Side-chain replacements in a minibinder against a GP-PDE domain-containing protein

The starting design is a 67-residue minibinder, two helices joined by a loop, that lies against a largely helical patch of a GP-PDE domain-containing protein from Bacillota. All structures here are computed, and every verdict on binding comes from prediction, not measurement.

Target: MILSSKGVSSMKKKHYELFGEQYFGAIAHRGLHNEEFTENGLKAFENAIHHNIAFELDIHLTKDKKLVVCHDSDLKRTTGKEGIIENLTFDEIRNNYRLLDGEVVPSFQEVLDLNQERCLIVVELKTYHKNHKELAKAANECLKQIKNKKSIVIISFDPRALIRAKGFARSLLVGKEHFWVWCFRHLFESVDLGWDLLERKTVQKYYKKHYVNVWTIESIELAKKVAPYADAITFQHCDYQAIEDILKNKNN

Starting design: MLTPRERENAELDRQLRATGRRLIRLFEKHDDSFFEFPNGSDAAPEILEQLNRVARRLNRLLRRRER

Co-folded model of the target and the binder:
Amino acid sequence: MILSSKGVSSMKKKHYELFGEQYFGAIAHRGLHNEEFTENGLKAFENAIHHNIAFELDIHLTKDKKLVVCHDSDLKRTTGKEGIIENLTFDEIRNNYRLLDGEVVPSFQEVLDLNQERCLIVVELKTYHKNHKELAKAANECLKQIKNKKSIVIISFDPRALIRAKGFARSLLVGKEHFWVWCFRHLFESVDLGWDLLERKTVQKYYKKHYVNVWTIESIELAKKVAPYADAITFQHCDYQAIEDILKNKNN
Amino acid sequence: MLTPRERENAELDRQLRATGRRLIRLFEKHDDSFFEFPNGSDAAPEILEQLNRVARRLNRLLRRRER
């Protein structure tokens, strides 16, 4: 654990008891991806698992109610071929789309099978139009198999989906362009904040008593700037060990 | 034994949860598009005012809780 029990604020003891140790460190945004491994791909997740670091991923609901891992609803950016996940069946995606690195578009189940509860997975629920109820239902059903409740944290920008997530800690995603959802922060166990929100006084006041994960950090310079206001950092395209060291030493 | 402040905070927490859930249900009923970025809201002005009134109440409860 980066933080000692002597350094734990009494205002945050419940968060340390609720969350696993890996939710206080560096979190690999969409897996530990690079020029070789496409984001949200099994190779990127295997890379994170190999290095024993937590990772974040995004799930969408297919037309036939299966969960696939991809950030955008449109498959074009990561596969080179247009297609809205929510309008396609799982078999159509599996048969007709490949990530830019040649991999299949993963199912959420395939990531759970790969991980075997070894690393924390931060699971983002990606709603599409009015599917928040069905998406949350599918995610809840899939996650019933998980024995270690600290191996999963569920996040979303959409409080309609997030309020329906069951059995795991929930963290509200808040970005600058969607700051209005900040009023829902009390309904959930914590928040995952865009780094450019940390200058706001209401955010700084929240951090004093509550857990904050900050996204998306893409440089060590920015990591150093945000660390005084962050319990965890979701990162990409920078050195995860340096981020771990920054978080470990922020109170020295 | 709970202090007066602790009893007040417990009641505020209950009201915060209830008001927050009400606001979510109002969005579900009247303007789901608000959650489907980047399109933003197309709700009628009177619906937006109702949503804003509940949101303002939620913010007042939060300020009291943070006091």

On the binder's first helix, I24 rests against target P159, R160, I163 and F184, while E28 pairs with target R164. The loop gathers aromatic side chains around target W180, and the second helix meets target C183, R185 and H186. Each step alters the incumbent, the highest-ranked design so far, and is compared with it.

Step 1 changes F to L at position 35 and L to I at position 62. In the loop, F35 touches target D158, P159, R160 and W180, while L62 in the second helix meets target R185 and H186. The pair ranks worse and is dropped. The variant cannot be placed reliably, so although losing the aromatic ring is a plausible cause, neither replacement can be singled out.

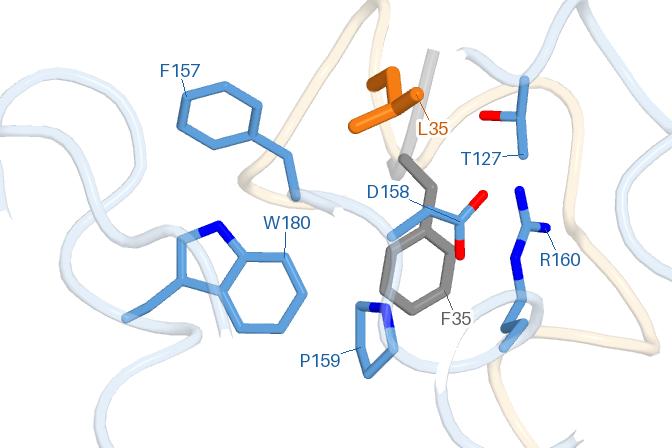
F to L at position 35 near target F157, D158, P159, R160 and W180, with the old side chain gray, the new one orange and target residues blue. These views use one predicted model apiece and draw its polar contacts as dashes; the discussion ignores those that don't recur across predictions.

Step 2 changes R to T at position 17, which leans on target L187 from the first helix, and F to V at loop position 37, which lies against target W180. The pair is predicted to be tolerated, but the incumbent stays. T17 only grazes target H186 and L187, and V37 has no lasting contact. A new hydrogen bond from binder D32 to the backbone of target K130 may compensate.

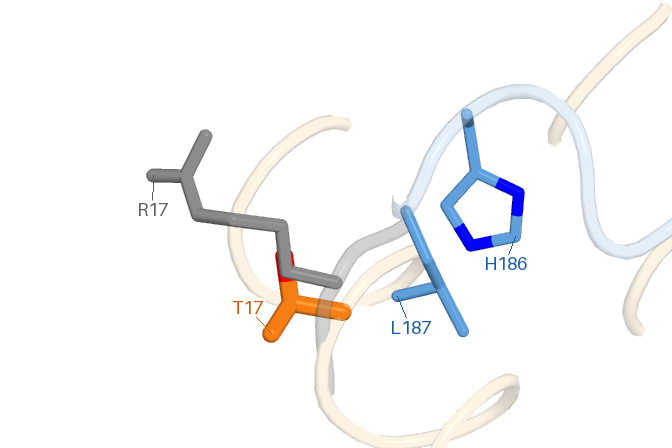
R to T at position 17, with target H186 and L187.

In step 3, F to L at position 27 accompanies F to P at position 34. Both rings touch target W180, and F27, in the first helix, also reaches target F184. The result is a predicted gain, and this variant becomes the incumbent. L27 keeps both partners and adds target R160, while P34 lies against target D158 and R160. Proline may stiffen the loop, or leucine may fit more easily, but the credit belongs to the pair.

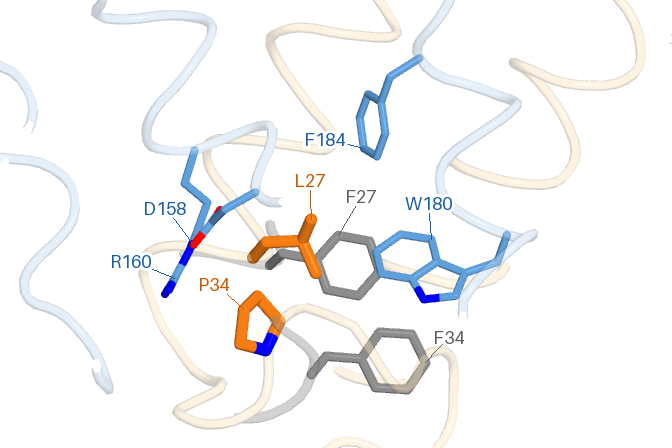
F to L at position 27 and F to P at position 34, with target D158, R160, W180 and F184.

Step 4 changes L to V at position 62, which now touches target C183, R185 and H186. The ranking hardly moves, and leucine stays. V62 reaches only target H186. Elsewhere, binder L58 gains target F184, and target H186 exchanges contact with binder L16 for binder E66, shifts that may offset the shorter side chain.

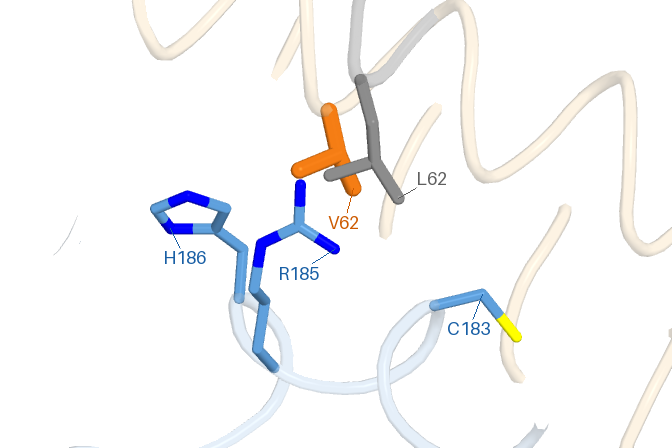
L to V at position 62, with target C183, R185 and H186.

Step 5 tries E to F at position 36, a loop site with no persistent target contact. This is expected neither to help nor to hurt, and it is not kept. The ring finds no steady partner either, which probably explains the indifference, although binder P34 loses touch with target R160.

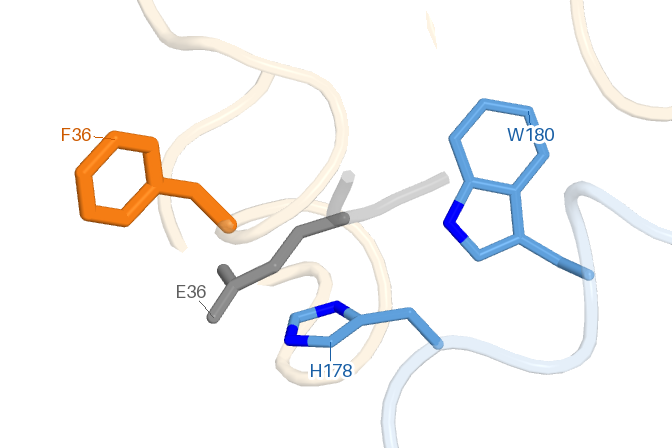
E to F at position 36, with target H178 and W180.

Step 6 combines E to N at position 28 with D to G at position 31. E28 lies against target H132 and R160 and forms a salt bridge with target R164, while D31 in the loop shares a backbone hydrogen bond with target R160. The variant is expected to be a far weaker binder and is rejected. No dependable placement emerges. Asparagine may be too short to reach glutamate's partners, and glycine may loosen the loop, but these effects cannot be separated.

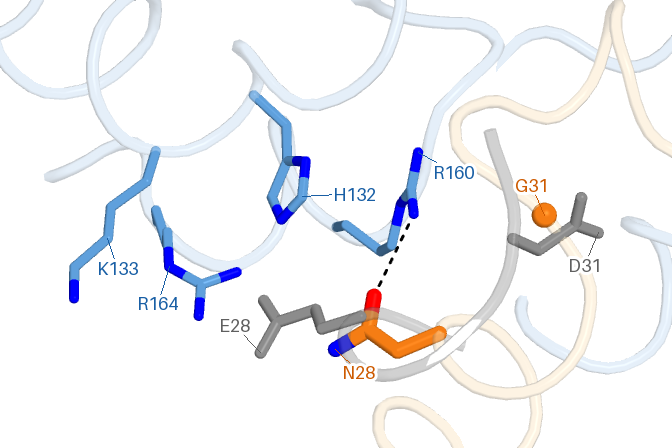
E to N at position 28 and D to G at position 31, with target H132, K133, R160 and R164.

Step 7 changes R to P at position 65, late in the second helix, where arginine merely brushes target H186. The predicted loss is large, so arginine stays. How the variant sits is uncertain. Proline lacks the amide hydrogen that helices use for backbone bonding, so it may distort the stretch carrying binder L62 and E66.

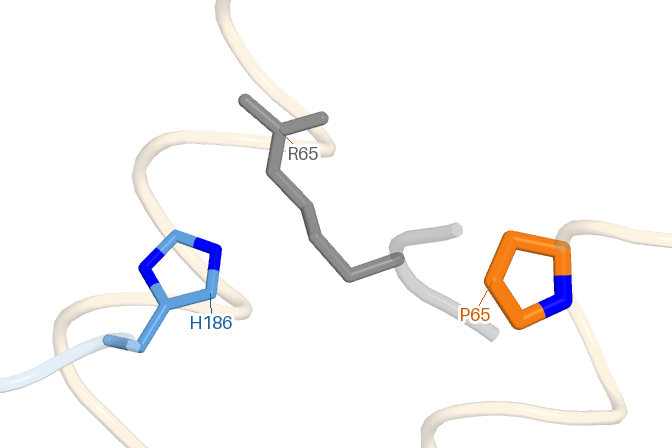
R to P at position 65, laid onto the incumbent's pose, with target H186.

Step 8 changes L to Y at position 58, where the second helix rests on target C183. It ranks far worse and is discarded. There is no trustworthy model of the new contacts, but a large, rigid ring may not fit the space leucine occupies.

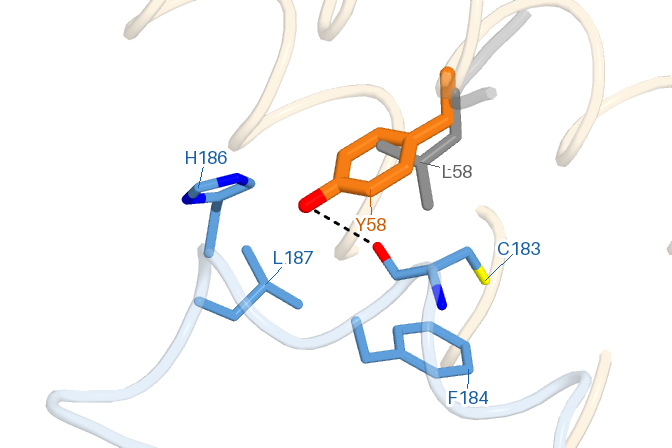
L to Y at position 58, with target C183, F184, H186 and L187.

Step 9 tries E to P at position 28, removing the side chain that meets target H132, R160 and R164. This is predicted to be severely damaging, and the incumbent stands. The binder's position is again unresolved. Proline cannot supply the polar contacts and probably disturbs the first helix as well.

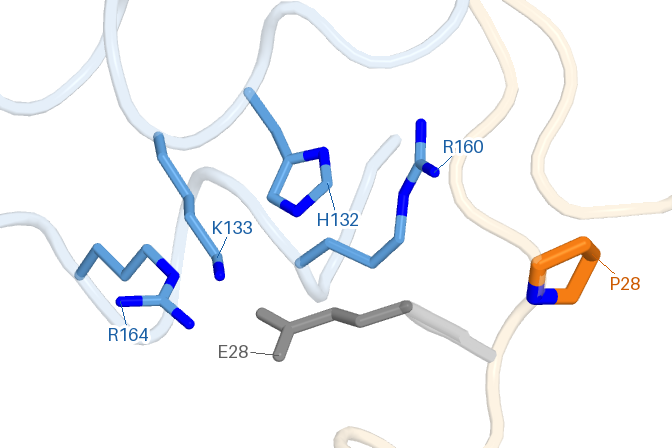
E to P at position 28, laid onto the incumbent's pose, with target H132, K133, R160 and R164.

Step 10 changes A to R at position 55, a second-helix site without a regular target partner. The variant ranks far better and becomes the incumbent. R55 lies against target W180, and binder P34 and F37 gain backbone hydrogen bonds with that tryptophan, while binder L27 releases target R160. The long side chain likely covers ring surface that alanine cannot reach, and it may help the loop settle there.

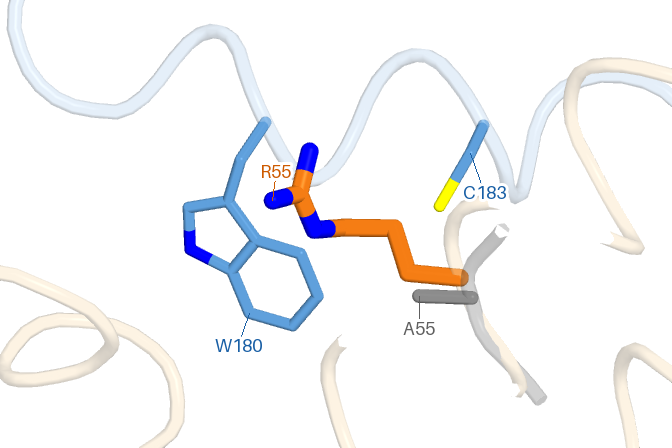
A to R at position 55, with target W180 and C183.

Step 11 changes L to I at position 16, where the first helix touches target H186. Predicted binding is about level, and leucine is retained. I16 only skims target H186 and L187, suggesting that close packing at this spot contributes little.

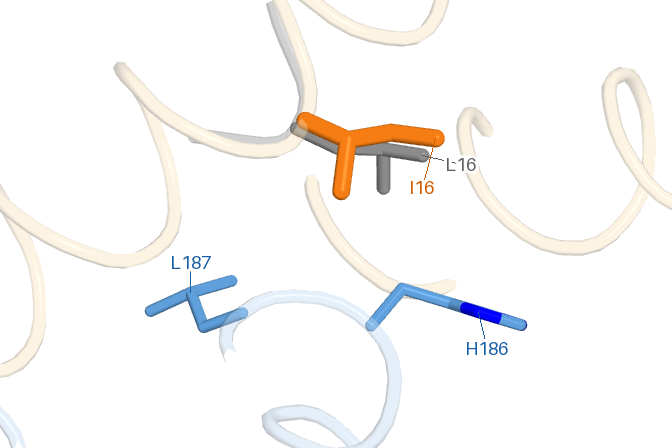
L to I at position 16, with target H186 and L187.

Step 12 changes D to V at loop position 32, which shares a backbone hydrogen bond with target R160. The replacement is predicted to be advantageous and joins the incumbent. Yet V32 scarcely reaches target R160, binder P34 loses target D158, and binder F35 loses a backbone hydrogen bond with target H178. The contacts do not explain this gain.

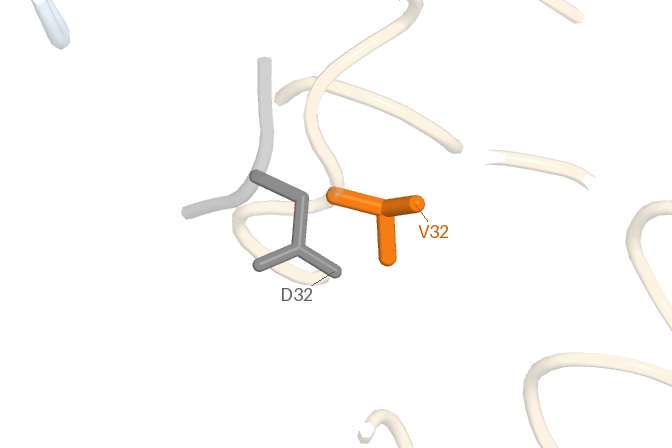
D to V at position 32, with no target residue near enough to be drawn.

Step 13 tries F to Y at position 35, whose ring now sits against target F157, D158 and H178. The two rank alike, so phenylalanine stays. Y35 keeps those partners and adds a hydrogen bond to target T127 and a backbone one with target H178. The hydroxyl's new bond may only repay the cost of shedding water.

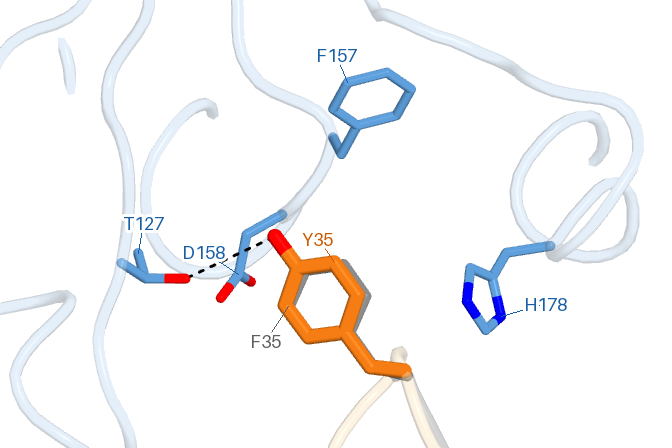
F to Y at position 35, with target T127, F157, D158 and H178.

Step 14 changes R to V at position 21, which meets target I163 from the first helix. It is predicted to be tolerated, without displacing the incumbent. V21 makes only glancing contact with target L187, so arginine's packing here seems dispensable.

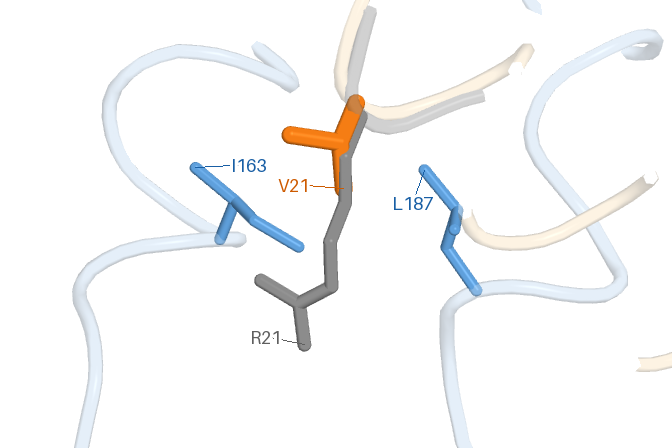
R to V at position 21, with target I163 and L187.

Step 15 pairs R to E at position 55 with R to S at position 67. R55 lies on target W180, and the terminal R67 brushes target K205. There is no clear predicted gain or loss, and both arginines stay. E55 still covers target W180, while S67 has no stable contact. Target H186 gains a hydrogen bond with binder D13 but loses one with binder E66, along with packing from binder L62. Since opposite charges both serve at position 55, reach probably matters more than charge.

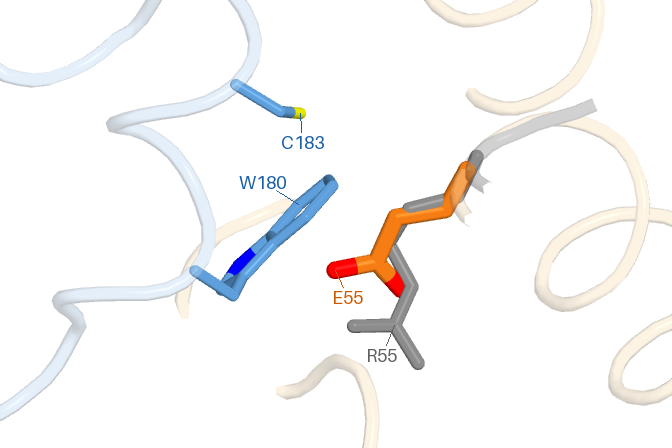
R to E at position 55, with target W180 and C183.

Step 16 changes L to W at position 58, now in contact with target C183 and F184. This is expected to hurt badly and is not adopted. W58 touches the same residues, but binder L62 no longer rests on target R185. As with tyrosine, excess bulk is the likely problem, perhaps nudging the helix out of place.

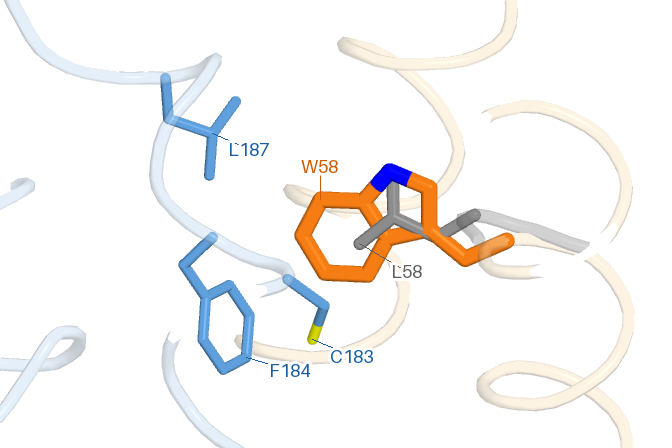
L to W at position 58, with target C183, F184 and L187.

Step 17 changes E to Q at position 28, where glutamate hydrogen-bonds to target H132, lies against it and target R160, and forms the salt bridge with target R164. The variant ranks about the same, leaving glutamate in place. Q28 preserves these contacts, with a hydrogen bond replacing the salt bridge. Given the losses with proline and the asparagine-containing pair, length and hydrogen bonding on an intact helix seem more important than charge.

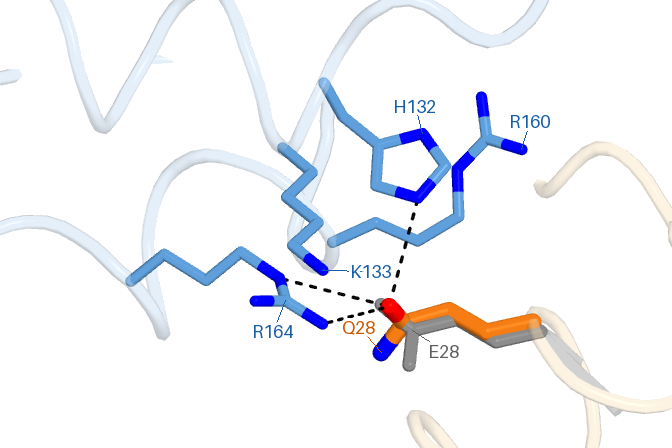
E to Q at position 28, with target H132, K133, R160 and R164.

The best design overall carries F to L at position 27, D to V at position 32, F to P at position 34 and A to R at position 55. It ranks far better than the start, and its interface is modelled with confidence.

Final design: MLTPRERENAELDRQLRATGRRLIRLLEKHDVSPFEFPNGSDAAPEILEQLNRVRRRLNRLLRRRER

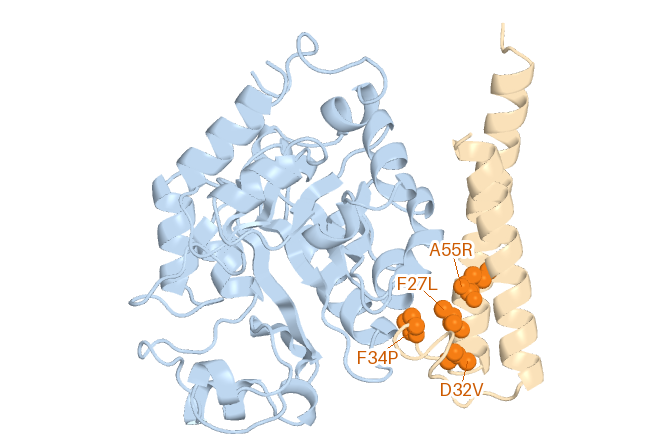
The whole final complex, with the target pale blue, the binder pale orange and side chains that differ from the start as orange spheres.

The predictions favor a binder that surrounds target W180, here with L27, F37, P38 and a long side chain at position 55, supported by backbone hydrogen bonds from the loop. They favor binder L27 and P34 as a pair, and valine over aspartate at position 32. Position 35 accepts F or Y against target F157, D158 and H178, and position 28 suits a long polar side chain, E or Q, reaching target H132 and R164. Position 58 is best left as leucine against target C183 and F184. Binder I24 and E66 also sit in the modelled interface, though neither is varied, while positions 16, 17, 21, 36 and 62 allow some latitude, as does the side chain at 37. The predictions argue against large rings at position 58, proline at helical positions 28 and 65, and the binder combinations N28 with G31 and L35 with I62.